# Shaping a minibinder for a recombinase zinc beta ribbon protein

The starting design is a helical minibinder of 92 residues. Its target is a bacterial recombinase zinc beta ribbon domain-containing protein, possibly just one domain of it.

Target sequence: MILGKCPYCSDGNVEVRDKEVSGKKVKLYACSNAHWKTEDGELFELRDDASCEFRIWQNALGKYGKWLTYKEVRELLENETIEVELLSKKYGKKVYYKKFITLNPEYGVSVIWD

Starting design: MLEAFKREIREAAEEFRAATDKGEKRRIRRRIMELFVAAIYFGYDDLHDVVREVMEVLGITRNQFNNQLIIAMLNMSEEDHKEIYEEVKRRQ

Co-folded model of the target and the binder:
């Protein structure tokens, strides 16, 4: 499934890849030109034939209680920046707040802080 | 607690550097990532300096670091986070 054009290479498309980590299913939204290898299932190295490293883990914002949907990733690729609801645990309390998130070449996505 | 987490991470990084056994290095790398995840889970996330230090010690890129962090987050239960927090607290 193609979600949009890769923002960091000329001919890549961001596609959905199914991953399983320790029995848990997770999506990886990765450029079609980005490929990793692993011998131990823990350390992933970019393959020598990969020409891009852009990807967004579905749970990239998991520390804020947020798992990215297909729709959100499509909107992010179209608009570069979207608004999402995040959860913060501050002073032992759960606080929900809206923040803008943006594409990032190394992390895939990052939060824009004021 | 932030400085306590940073100290534990730096100590683990030195253990990684000193280790010669491949299996031991892998276990220490996993522990380093677990310390990061636990610190972040409890809100002690001003960790940029130790991230840079760990990347250098492990010989990994920021992309690889991020992949490892995400994987560690998937592997850790709530009880795992609490155990690490209490151990770090006890050792400070």

The binder sits on the target with two helices. On helix 2, Arg26, Arg29 and Arg30 form salt bridges to an acidic target loop bearing Asp40 and Glu42. On helix 4, Asn63, Asn66 and Asn67 hydrogen-bond to target Arg55, while Ile70, Ile71 and Leu74 cover a largely hydrophobic surface that includes target Val21, Phe44 and Trp57.

All structures and effects on binding here are computed predictions, presumably reasonable but not measured.

## 1. Asn63 to Arg and Ile71 to Leu

Changing Asn63 to Arg and Ile71 to Leu is predicted to leave binding intact. Arg63 gains a salt bridge to target Glu53 but loses the hydrogen bond to target Arg55. Leu71 stays against target Phe44 and trades Glu42 for Val21 and Trp57. The changes may be individually neutral or may cancel, and neither is kept.

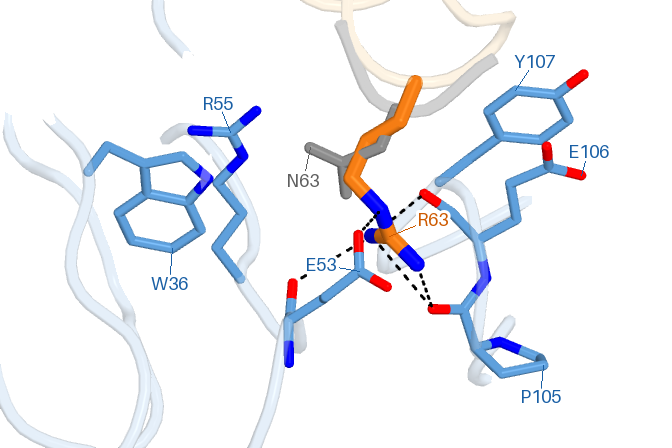
Asn63 to Arg, with the old side chain gray, the new one orange, and target residues including Glu53, Arg55 and Glu106 blue. Throughout, dashed lines are the polar contacts of just the one model drawn; the description keeps to bonds found in a majority of the models.

## 2. Tyr41 to Phe

The Tyr41 to Phe candidate is expected to bind about as strongly as the starting design. Removing the hydroxyl removes a hydrogen bond to target Lys89, which therefore seems to contribute little. Tyr41 stays.

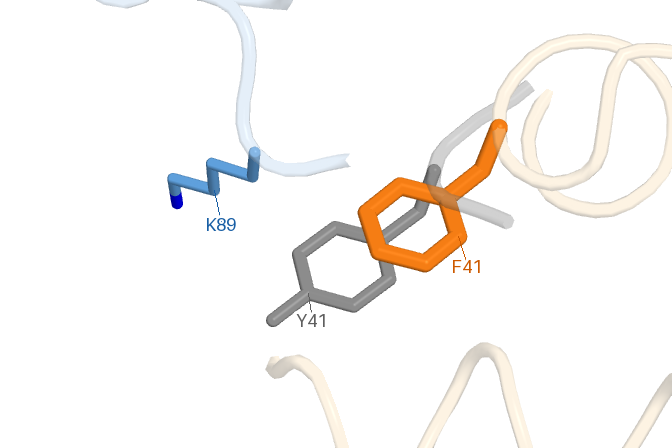
Tyr41 to Phe beside target Lys89.

## 3. Ile70 to Asn

Changing Ile70 to Asn has no clear effect on modelled binding. Isoleucine rests against target Trp57, Asn59 and Ala60. Asparagine keeps the Trp57 contact and hydrogen-bonds to Asn59, perhaps offsetting the lost packing. The change is set aside.

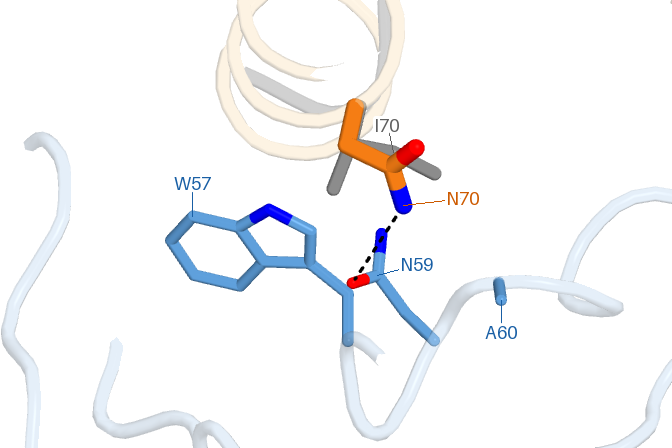
Ile70 to Asn with target Trp57, Asn59 and Ala60.

## 4. Ile71 to Trp

Introducing Ile71 to Trp is predicted to lower binding. Isoleucine fits against target Glu42 and Phe44, whereas the tryptophan candidate cannot be placed reliably on the target. The large indole may not fit, though no contacts are available to confirm this. Ile71 stays.

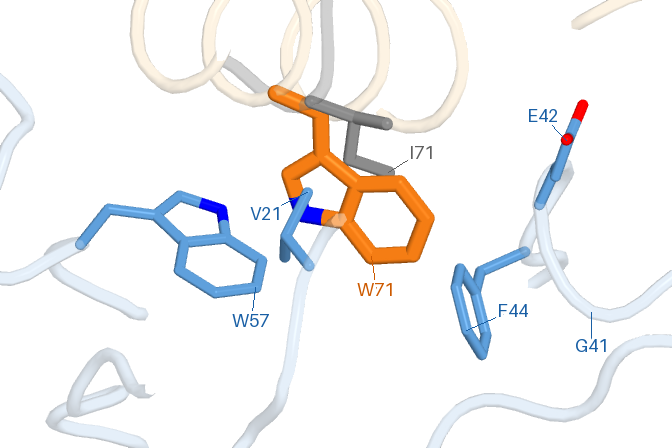
Ile71 to Trp near target Val21, Glu42, Phe44 and Trp57.

## 5. Ile70 to Val

The Ile70 to Val candidate matches the starting design in predicted binding. The shorter side chain touches target Trp57 but no longer Asn59 or Ala60, suggesting that isoleucine gains little from those contacts. Valine is not adopted.

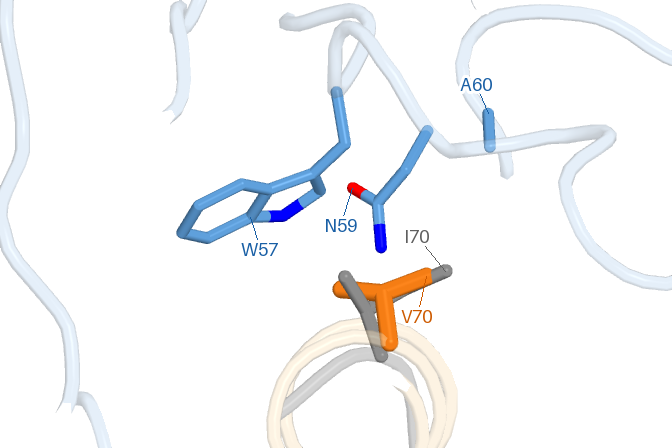
Ile70 to Val with target Trp57, Asn59 and Ala60.

## 6. Asn63 to Gln and Ile70 to Tyr

Together, Asn63 to Gln and Ile70 to Tyr greatly improve predicted binding. Gln63 keeps a hydrogen bond to the backbone of target Glu53, gives up those to Arg55 and Glu106, and reaches target Trp36. Tyr70 lies against target Trp57 and Ala60, and its backbone hydrogen-bonds to Asn59.

An aromatic ring may cover this surface more fully than isoleucine, but this candidate alone cannot separate the two changes. Both are carried forward in the best design so far.

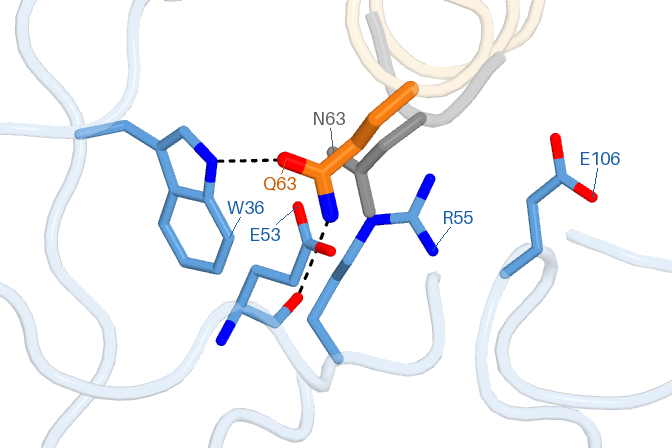
Asn63 to Gln among target Trp36, Glu53, Arg55 and Glu106.

## 7. Arg26 to Asn

Introducing Arg26 to Asn is expected to lower binding. Arginine lies against target Asp40 and forms a salt bridge with it, while asparagine only grazes it. The new side chain is probably too short to engage the acidic loop, and Arg26 stays.

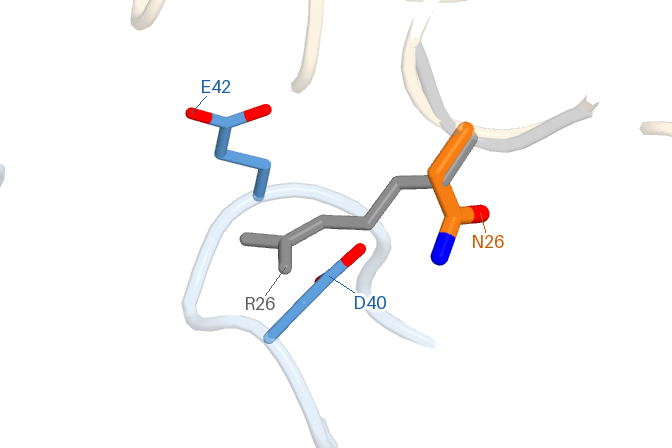
Arg26 to Asn near target Asp40 and Glu42.

## 8. Ile71 to Glu

The Ile71 to Glu candidate is predicted to bind far less strongly than the best design so far. There, Ile71 nestles among target Val21, Phe44 and Trp57. With glutamate, no dependable bound arrangement emerges, plausibly because burying a charge among hydrophobic groups is costly. The change is dropped.

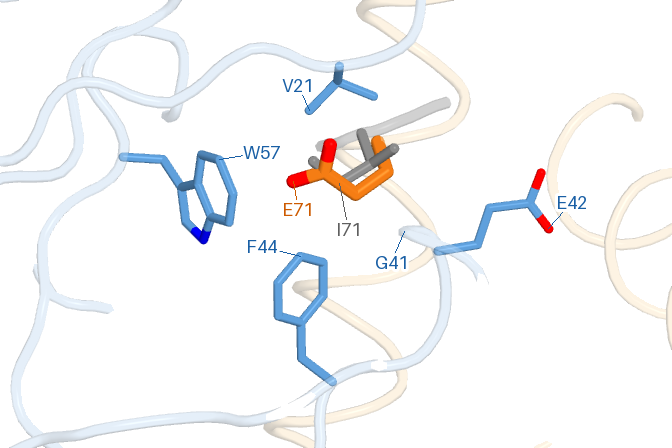
Ile71 to Glu, laid onto the earlier design's pose, with target Val21, Glu42, Phe44 and Trp57.

## 9. Asn67 to Asp

Changing Asn67 to Asp improves modelled binding. Asparagine hydrogen-bonds to target Arg55 and Trp57. Aspartate keeps the Trp57 bond, forms a salt bridge with Arg55 and also touches target Phe44. The likely benefit is a complementary charge in nearly the same shape. Asp67 is carried forward.

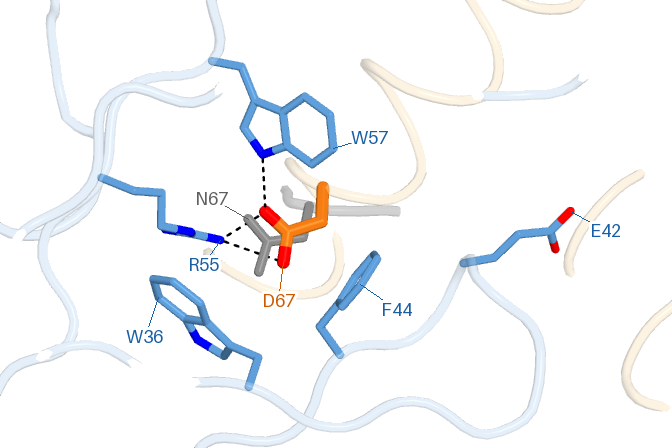
Asn67 to Asp with target Phe44, Arg55 and Trp57.

## 10. Arg29 to Tyr

Introducing Arg29 to Tyr is predicted to lower binding sharply. Both side chains touch target Leu43, but tyrosine cannot replace the salt bridges to target Asp40 and Glu42. Charge probably matters here, although some helix 4 contacts also disappear. Arg29 stays.

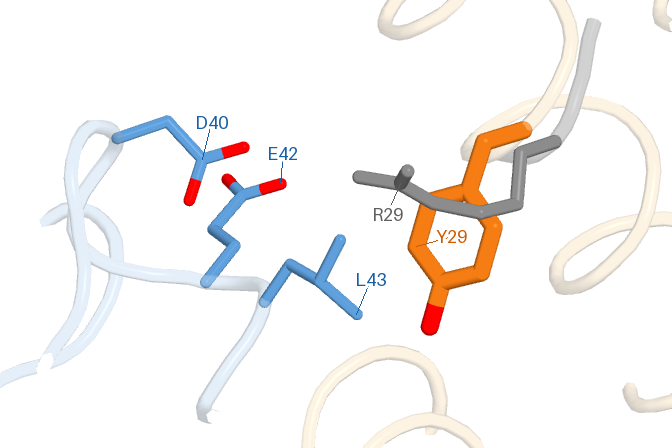
Arg29 to Tyr beside target Asp40, Glu42 and Leu43.

## 11. Asn75 to Lys

The Asn75 to Lys candidate is expected to bind more strongly than the best design so far. A hydrogen bond to target Ser22 gives way to packing against target Val21 and a salt bridge with Glu42. Lysine seems to suit both neighbors, offering a hydrocarbon stem and a positive tip. Lys75 is carried forward.

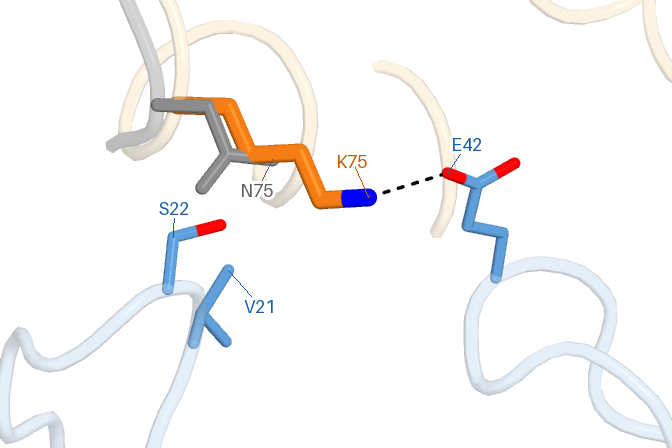
Asn75 to Lys with target Val21, Ser22 and Glu42.

## 12. Asp67 to Tyr and Ile71 to Phe

Combining Asp67 to Tyr with Ile71 to Phe greatly weakens predicted binding, and the binder's placement becomes uncertain. The pair removes the charge facing target Arg55 and may crowd target Phe44 and Trp57, which both old side chains touch. Neither change can be blamed alone, and both are dropped.

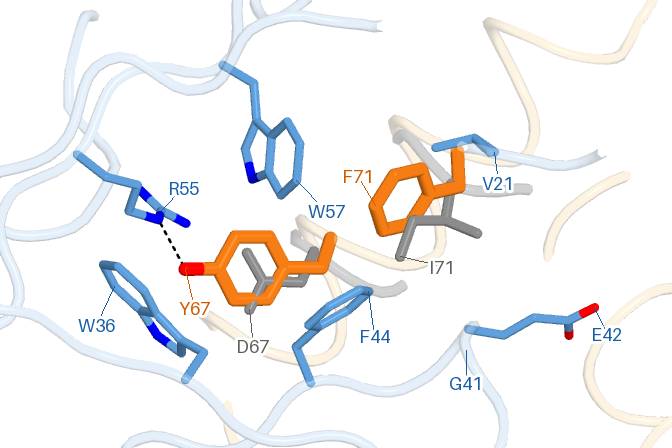
Asp67 to Tyr and Ile71 to Phe near target Phe44, Arg55 and Trp57.

## 13. Gln63 to Asn

Returning Gln63 to Asn is predicted to leave binding intact. Asparagine loses the hydrogen bond to target Glu53, still touches Arg55 and bonds to the backbone of Glu106. This points to Tyr70 as the main source of the gain in candidate 6, although the surrounding design has since changed. Gln63 stays.

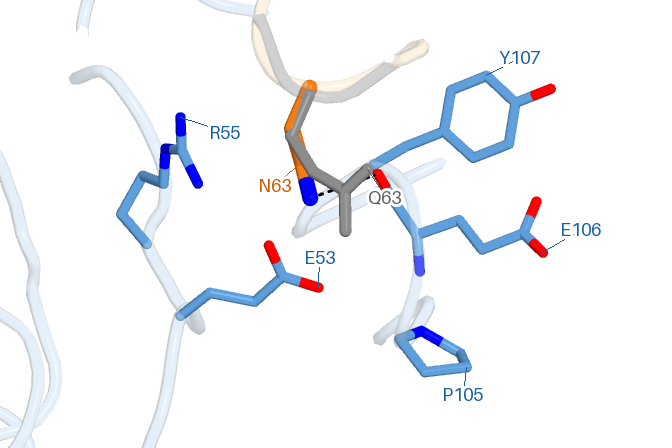
Gln63 to Asn with target Glu53, Arg55 and Glu106.

## 14. Arg26 to Tyr

The Arg26 to Tyr candidate is modelled to bind about as strongly as the best design so far. Salt bridges to target Glu39 and Asp40 vanish, but the ring rests on target Asp40 and Glu42, with a hydrogen bond to the latter. Taken with candidate 7, this suggests that reaching the loop matters more here than charge. Arg26 is retained.

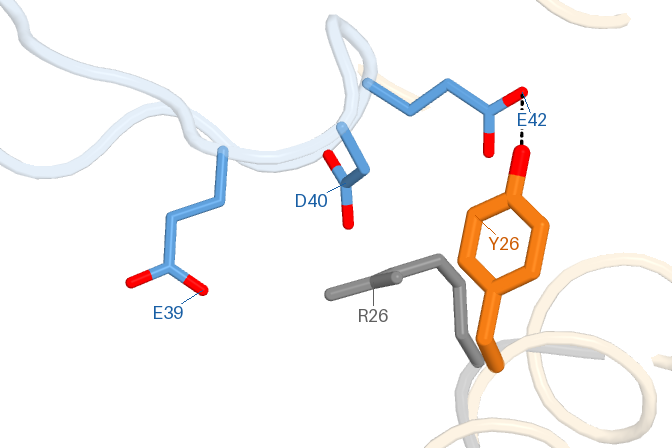
Arg26 to Tyr beside target Glu39, Asp40 and Glu42.

## 15. Gln68 to Leu

Changing Gln68 to Leu makes little difference to predicted binding. Leucine keeps the contact with target Glu42 and loses that with Leu43, while binder Arg29 gains a salt bridge to Glu42. The amide appears dispensable, but the change is not adopted.

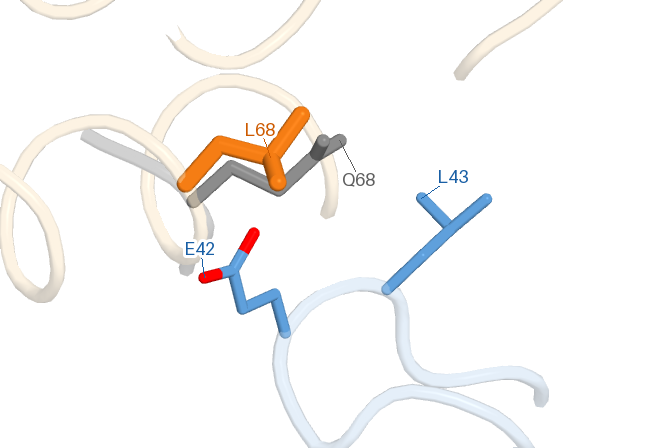
Gln68 to Leu with target Glu42 and Leu43.

## 16. Lys75 to Arg

Introducing Lys75 to Arg is expected to preserve binding. The contact with target Val21 goes, but the salt bridge to target Glu42 survives, suggesting that charge is the more useful feature. Lys75 stays.

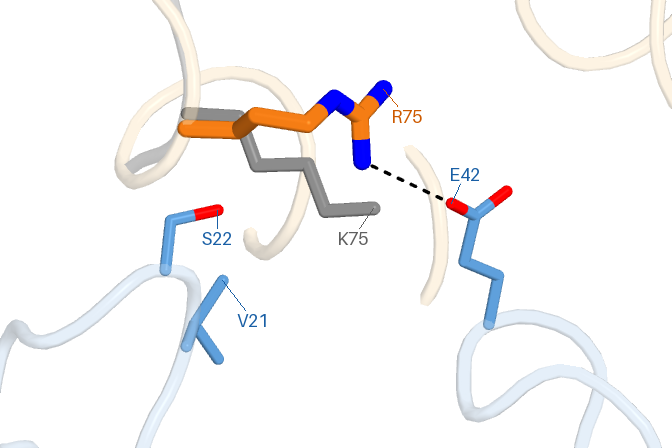
Lys75 to Arg near target Val21, Ser22 and Glu42.

## 17. Asn66 to Met and Lys75 to His

The candidate with Asn66 to Met and Lys75 to His is predicted to bind less strongly than the best design so far. Met66 settles against target Tyr107, which asparagine only brushes. His75, probably mostly uncharged, touches target Val21, Ser22 and Lys24 but makes no salt bridge to Glu42. That loss could explain the result, though methionine may contribute. Neither change is kept.

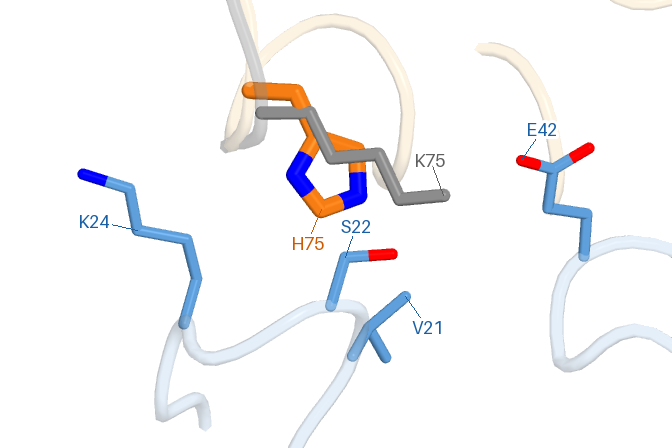
Lys75 to His with target Val21, Ser22, Lys24 and Glu42.

## 18. Gln63 to Lys

Changing binder Gln63 to Lys has no appreciable effect on computed binding. Both side chains lie against target Glu53, Arg55 and Glu106, and a hydrogen bond shifts from Glu53 to the backbone of target Pro105. The site seems to accept varied polar residues, and Gln63 stays.

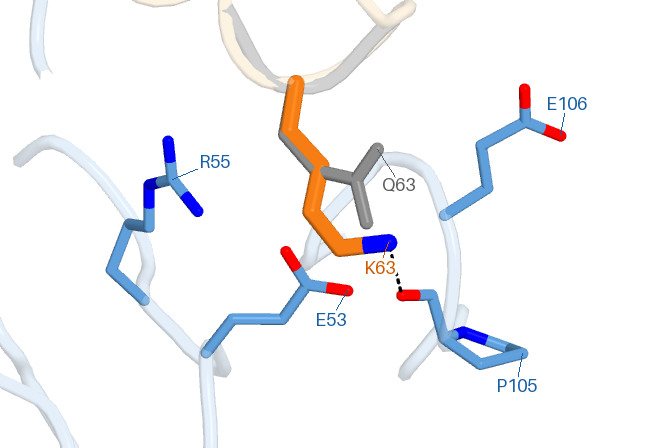
Gln63 to Lys among target Glu53, Arg55, Pro105 and Glu106.

## What this target wants from a binder

The best design overall is candidate 11, predicted to bind far better than the start. It carries Asn63 to Gln, Asn67 to Asp, Ile70 to Tyr and Asn75 to Lys.

Final design: MLEAFKREIREAAEEFRAATDKGEKRRIRRRIMELFVAAIYFGYDDLHDVVREVMEVLGITRQQFNDQLYIAMLKMSEEDHKEIYEEVKRRQ

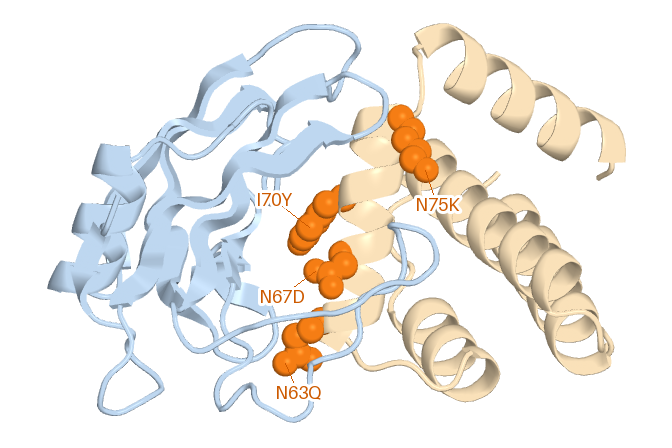
The final complex, with the target pale blue, the binder pale orange and the side chains that differ from the start as orange spheres.

The predictions favor a hydrophobic center on binder helix 4. This means tyrosine at position 70 over target Trp57 and Ala60, and a medium-sized aliphatic residue at 71 against target Phe44 and Trp57. Binder Leu74 and Arg62 extend the interface, though neither is varied here.

Around that center they favor complementary charges: aspartate at binder position 67 for target Arg55, lysine or arginine at 75 for target Glu42, and arginine at 29 for the acidic loop. Binder position 26 appears to need a side chain long enough to reach that loop, while 41, 63 and 68 tolerate the alternatives tried.

The predictions argue against tryptophan or a negative charge at binder position 71, aromatic rings at 67 and 71 together, a short side chain at 26, and giving up the positive charge at 29 or 75.